User: An exposed phenylalanine sits among leucines and valines on the strands of this target, a glyoxalase from Maricaulaceae, possibly one domain of it.

The target sequence is: MSGAVATFEIHTSDQAASAAFYEAAFGWSFVEHAFGDAVFWEIRTGSDAGAKGRMIKRMGPPPGEGAPVMGAIITVDVADLDAAMAAGLGAGGVEALPKFALPGVGWVGYLKDPDGNVVGLFQKDEGAA

The starting 63-residue minibinder is: GPPTEREKDILFAFANYMVRFRYANGIKDVHDPDNIKLLERQATKATAEEFGVTEEEVKALQQ

Backbone model:
């Protein structure tokens, strides 16, 4: 497959809070790697199919309230969109856009994580209408 | 029939534009039907322009 995404990064100002959100919404886990004064967290999604990710400290402040979306949005496959959105909201997330259908494809919704990163959630469902 | 791969790409682009316009417009209440209608209109137009299709074609996929 040509042009596959090799990796992605998620930036955080508070790793514990960010990890709790992604663990709740998606079941991810995080493994700390330290090299001297540098640290990053390997993201374990539980799937061999997708790009590998890492969480790293944000260089600078998080986006302000109301800041426009800058850059790419990662959309994560979920088995149950309602459950994943509720879990993310309960773990420090904020609703970015409520659930709606992509007819014949599935359901989408968007949250902000605790650091203001927008993330998409997608549940495949060919019956969505 | 089921959406083609291009039609799926159109629908995902539409979804992405919806959330991007929410923040670009400074919309705070995404449960207000008037706000959602505005976002849908903007996302439909942007998606149509990106894919070189009509707004009507994008709306048809949203059934």
């Amino acid at each position: 497959m040509s042009g596959a995404v090799a990796t992605f990064e998620i930036h955080t100002s508070d790793q514990a809070a960010s990890a709790a959100f992604y663990e709740a919404a998606f079941g991810w886990s995080f493994v700390e790697h330290a090299f001297g004064d540098a640290v990053f967290w390997e993201i374990r999604t539980g799937s061999d199919a997708g790009a590998k990710g890492r969480m790293i400290k944000r260089m600078g402040p998080p986006p302000g309230e109301g800041a426009p979306v800058m850059g790419a949005i990662i959309t994560v496959d979920v088995a149950d969109l309602d459950a994943a959105m509720a879990a993310g909201l309960g773990a420090g997330g904020v609703e970015a856009l409520p659930k709606f259908a992509l007819p014949g494809v599935g359901w989408v919704g968007y949250l902000k994580d605790p650091d203001g990163n927008v993330v998409g959630l997608f549940q495949k469902d060919e019956g969505a209408a | 029939g089921p959406p083609t791969e291009r039609e799926k790409d159109i629908l995902f682009a539409f979804a992405n534009y919806m959330v991007r316009f929410r923040y670009a417009n400074g919309i705070k209440d995404v449960h207000d039907p008037d706000n959602i209608k505005l976002l849908e209109r903007q996302a439909t137009k942007a998606t149509a322009e990106e894919f070189g299709v009509t707004e009507e074609e994008v709306k048809a996929l949203q059934q």

How should I read the outcomes of substitutions in this binder?

Expert: Every structure and outcome here is a computed prediction, not a laboratory measurement. Each mutant is built on the running best and compared with it.

User: What does L61F do?

Expert: It is predicted to impair binding. Binder Leu61, in helix 3, only grazes target Pro103, and phenylalanine does the same, so the contacts don't explain the loss. The starting design remains the running best.

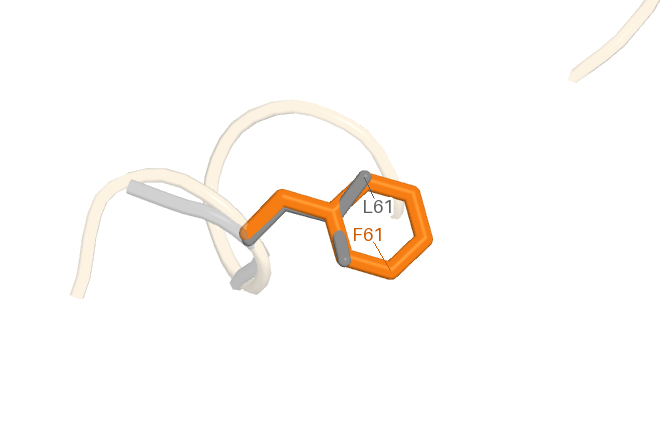
Close-up of L61F, with the old side chain gray and the new one orange; target residues, blue in these views, are too distant to appear. The close-ups each come from a single predicted structure, whose polar contacts are dashed; the text goes by what most predictions agree on, which may be fewer bonds.

User: And F12L+N16F?

Expert: That is a large predicted loss, and neither is kept. In helix 1, binder Phe12 lies against target Leu102, Val105 and Phe122, whereas leucine scarcely reaches Leu102. Binder position 16 trades a backbone hydrogen bond to target Tyr110 for contact with Ile73, and binder Ala15 also loses Tyr110. Uncovering the hydrophobic patch is a plausible cause, though either substitution could contribute.

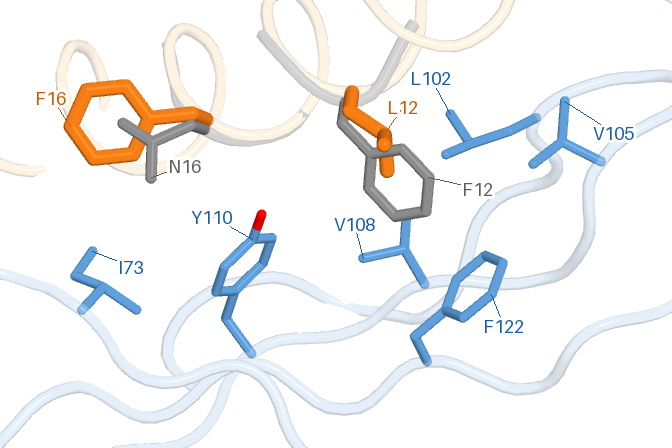
F12L+N16F with target Ile73, Leu102, Val105, Val108, Tyr110 and Phe122.

User: How does H31Y fare?

Expert: Predicted affinity is about the same, so the binder keeps His31. In this loop, either ring hydrogen-bonds to target Glu95 and rests against Glu95 and Pro98, suggesting that they do the same job.

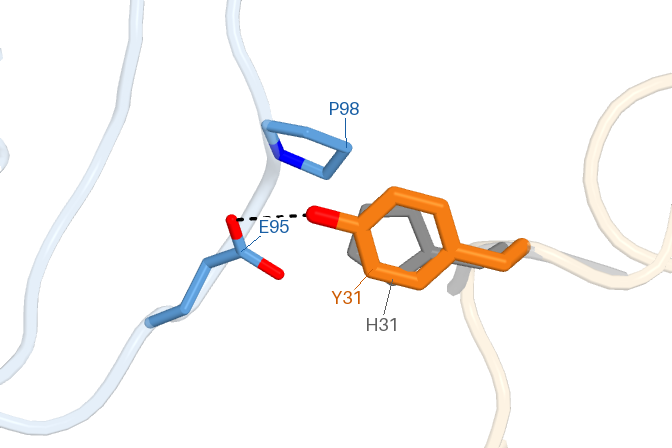
H31Y with target Glu95 and Pro98.

User: What about N16D?

Expert: This mutant is predicted to bind more tightly and becomes the running best. Binder Asn16 has a backbone hydrogen bond to target Tyr110, while aspartate only brushes Tyr110 and Ile73. The substitution adds negative charge with little change in size, but these contacts don't reveal why that helps.

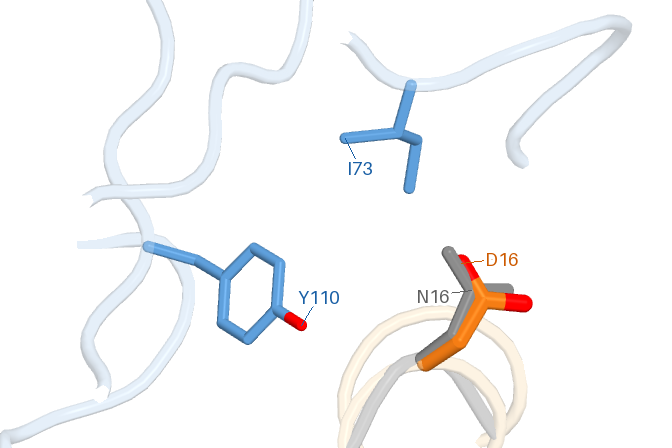
N16D with target Ile73 and Tyr110.

User: What happens with L11M+Q62F?

Expert: The pair brings a predicted gain, and both carry forward. In helix 1, binder Met11 keeps leucine's contact with target Leu102 and adds Val105. In helix 3, binder Phe62 settles against target Leu102 and Pro103, where glutamine only skims Pro103. Fuller hydrophobic coverage may outweigh the contacts lost between binder Met18 and target Phe100 and between binder Tyr23 and target Pro68. Neither substitution can be credited alone.

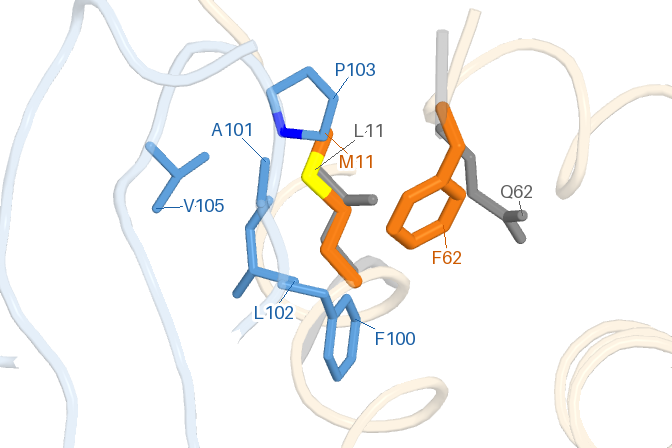
L11M+Q62F with target Phe100, Ala101, Leu102, Pro103 and Val105.

User: And M11W+A15F?

Expert: Predicted affinity is far lower, so both are dropped. Binder Trp11 meets the same target residues as methionine, and Phe15 adds target Leu102 to alanine's Phe100, Val108 and Tyr110. Around them, binder Met18 and Ile36 replace Phe14 on target Phe100, while binder Pro3 and Phe12 lose target Gly104 and Val105, respectively. The extra bulk may shift helix 1 out of its close fit.

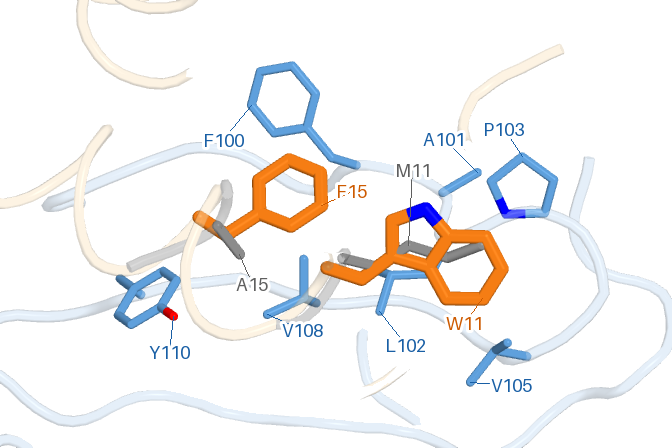
M11W+A15F with target residues including Phe100, Leu102, Val105, Val108 and Tyr110.

User: What comes of E40R+T54S?

Expert: It is about level by the score, and the running best stands. Binder positions 40, in helix 2, and 54, in a loop, have no lasting target contact before or after. Elsewhere, binder Tyr23 gains target Gly66 and Pro68, and binder Arg20 loses a hydrogen bond to the backbone of target Val69.

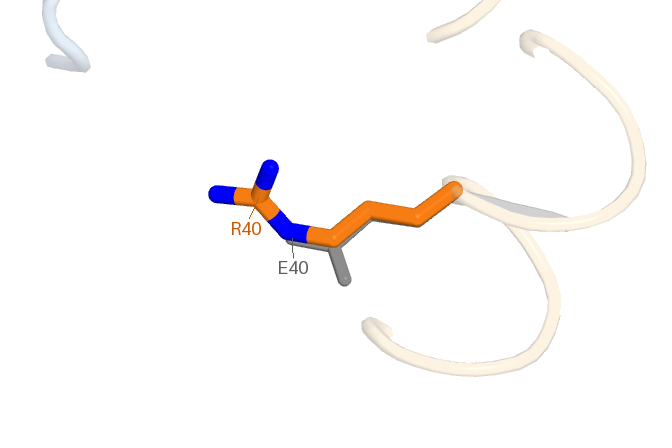
E40R, with no target residue near enough to draw.

User: How about P3K+E40R?

Expert: Predicted binding hardly changes, and neither is adopted. Binder Pro3, in the opening loop, sits against target Gly104 and Val105; lysine keeps Val105 and hydrogen-bonds to the Pro103 backbone. Binder Arg40 just reaches target Phe100. Binder Met11 gains target Pro103 as binder Phe12 loses Val105, so the changes may cancel.

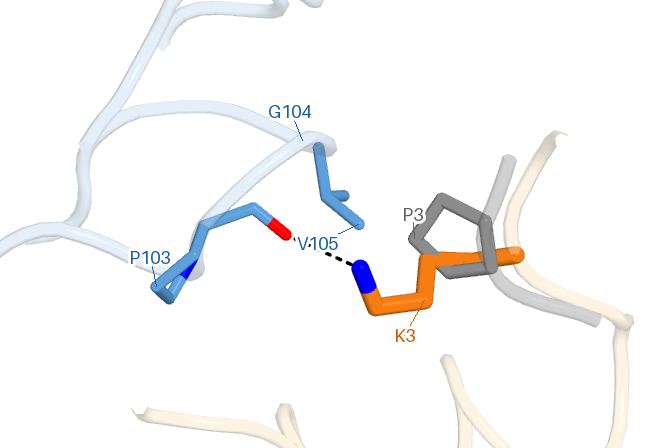
P3K with target Pro103, Gly104 and Val105.

User: And P3K alone?

Expert: It is also predicted to be neutral, so proline stays. Lysine makes the same backbone hydrogen bond, and binder Met11 and Phe12 shift in the same way. Those rearrangements therefore don't need E40R, and a new hydrogen bond need not bring a net gain.

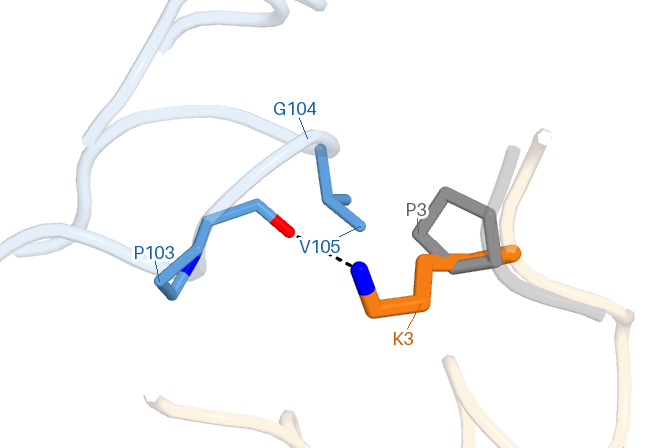
P3K beside target Pro103, Gly104 and Val105.

User: What does G1Q+E40R do?

Expert: Predicted affinity is essentially unchanged, as is the running best. The binder's first residue has no stable target partner either way, and Arg40 only grazes target Phe100. Binder Tyr23 picks up target Pro68, while binder Arg20 gives up its hydrogen bond to target Val69.

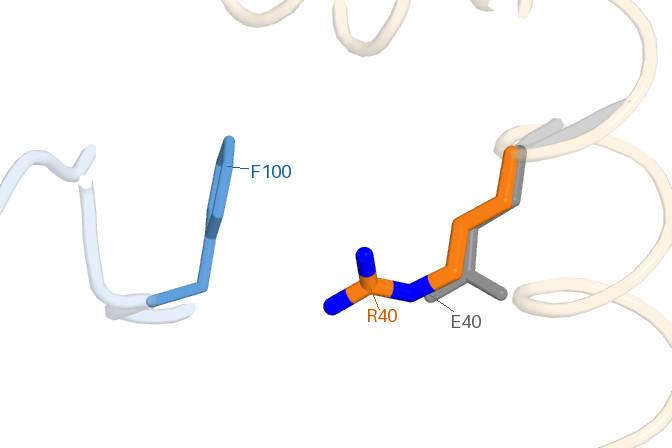
E40R with target Phe100.

User: And D34E+E40R?

Expert: The mutant roughly ties by the score and is set aside. Neither helix 2 position holds a target contact before or after. Binder Arg20 again loses its bond to the target Val69 backbone, which suggests that this bond is dispensable.

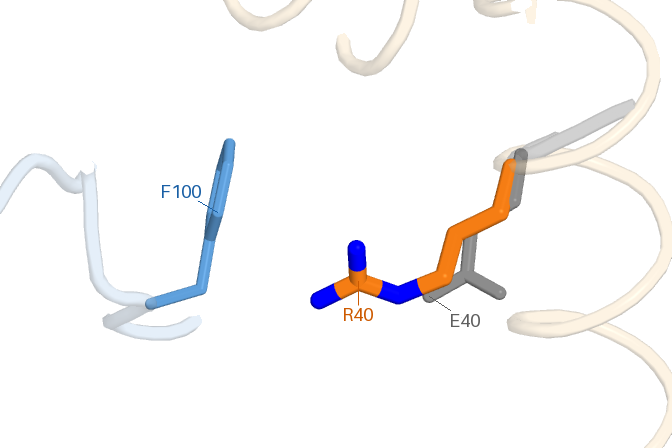
E40R shown with target Phe100.

User: How does E50Q fare?

Expert: It is predicted to improve binding and joins the running best. Neither glutamate nor glutamine at this helix 2 position consistently touches the target. Elsewhere, binder Asp16 gains a backbone hydrogen bond to target Tyr110, binder Tyr23 gains target Gly66, and binder Arg20 loses its bond to target Val69. Removing a negative charge may act indirectly, but no direct contact explains the result.

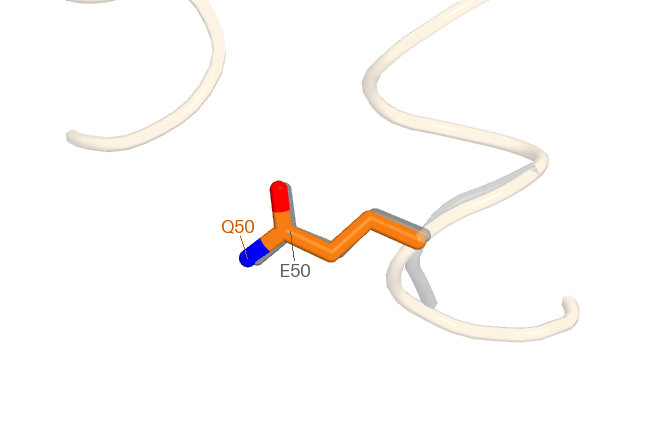
E50Q, with no target residue near enough to draw.

User: What about R20Y?

Expert: The mutant is predicted to bind far more weakly, so arginine stays. Binder Arg20, in helix 1, lies along target Val69 and Ile73 and hydrogen-bonds to the Gly71 backbone, while tyrosine merely brushes Val69. Binder Ala15 loses target Val108 and binder Tyr23 loses Val69, although binder Asp16 gains a hydrogen bond to target Tyr110. A rigid ring probably cannot match arginine's flexible reach into this loop.

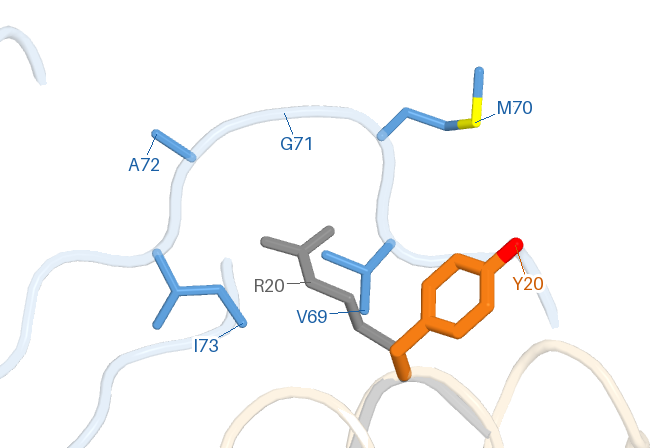
R20Y with target Val69, Met70, Gly71, Ala72 and Ile73.

User: And D16N?

Expert: This reversal is inferior by the score, and the binder keeps Asp16. Both residues make the backbone hydrogen bond to target Tyr110, so that contact doesn't separate them. Aspartate is now favored over asparagine in two backgrounds, perhaps for its charge.

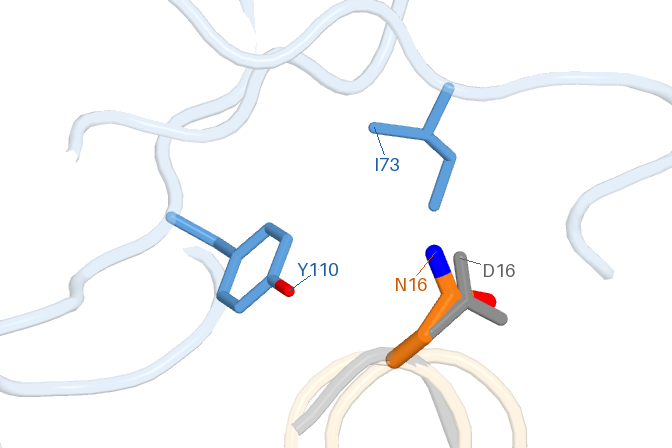
D16N with target Ile73 and Tyr110.

User: What happens with M11V+L61I?

Expert: It is a predicted loss, and neither carries forward. Binder Val11 keeps target Leu102 but lacks methionine's contact with Val105, while binder Ile61, like leucine, only skims target Pro103. Binder Lys8 loses target Val105, Phe62 loses target Leu102, and Asp16 loses its backbone bond to target Tyr110. Valine's shorter reach may matter, and both new residues are beta-branched, which tends to suit helices less well.

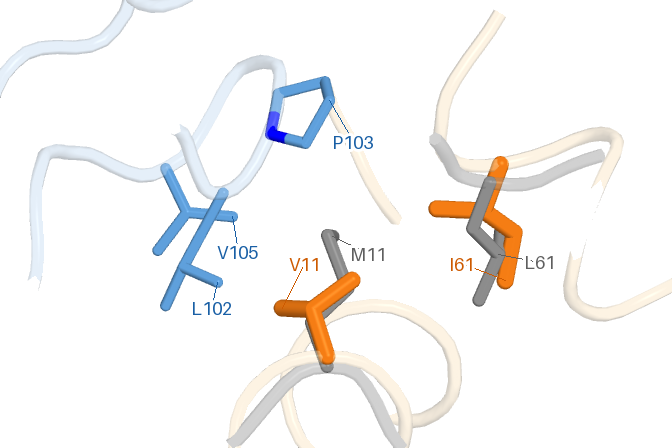
M11V+L61I with target Leu102, Pro103 and Val105.

User: And M11G+V19W?

Expert: It is predicted to impair binding severely, and the running best stands. Binder Met11 covers target Leu102 and Val105, and binder Val19 fits against target Ala96, Leu97 and Tyr110. The mutant cannot be placed reliably, so its contacts are unknown. Glycine removes a side chain and may loosen helix 1, while tryptophan may overfill valine's space.

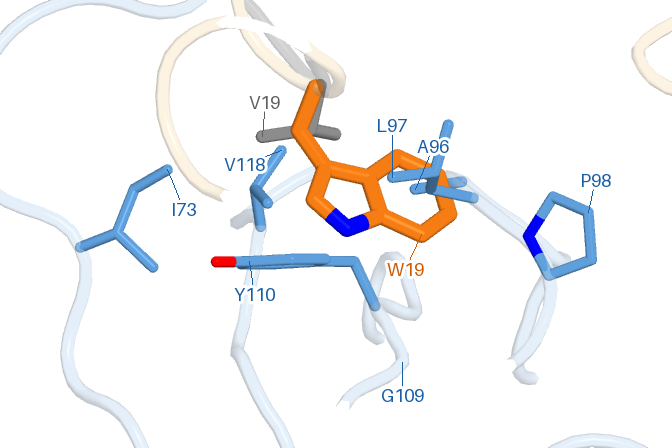
V19W laid onto the earlier design's pose, with target residues including Ala96, Leu97, Tyr110 and Val118.

User: Which design is best overall, and what does this target want from a binder?

Expert: The best design carries L11M+N16D+E50Q+Q62F. Its predicted affinity is far higher than the starting design's, and its interface is modelled with confidence.

Its sequence is: GPPTEREKDIMFAFADYMVRFRYANGIKDVHDPDNIKLLERQATKATAEQFGVTEEEVKALFQ

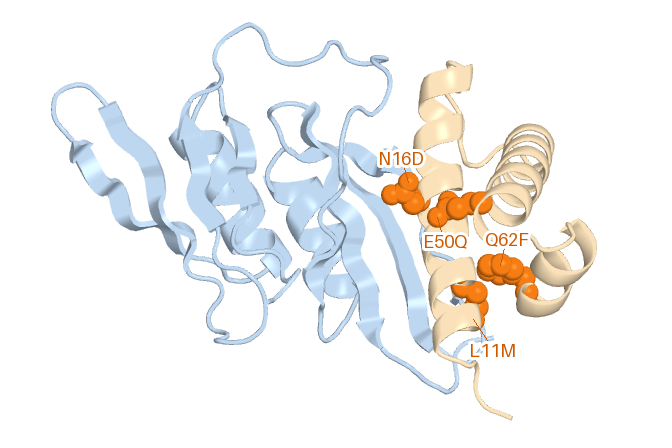
The final complex, with the target pale blue, the binder pale orange and the side chains changed by L11M+N16D+E50Q+Q62F as orange spheres.

The predictions favor a closely fitted hydrophobic face on binder helix 1. Flexible Met11 and aromatic Phe12 cover target Leu102 and Val105, with binder Phe62 joining from helix 3 at Leu102 and Pro103. Binder Phe14 and small Ala15 meet target Phe100, and compact Val19 sits against target Ala96, Leu97 and Tyr110. Support for these side-chain sizes comes from contacts and paired substitutions, so individual contributions are uncertain.

Around that core, the predictions favor binder Arg20 reaching the target Gly71 backbone, aspartate over asparagine at binder position 16, and glutamine over glutamate at 50. Binder Arg22 hydrogen-bonds to the backbone of target Glu95 and Ala96, binder Tyr23 lies against target Val69 and Lys112, and either histidine or tyrosine serves at binder position 31.

The predictions disfavor tyrosine at binder position 20, phenylalanine at 61, added bulk at 11 and 15 together, and the pairs that shrink 11 or 12. The substitutions tried at 1, 3, 34, 40 and 54 offer no predicted advantage.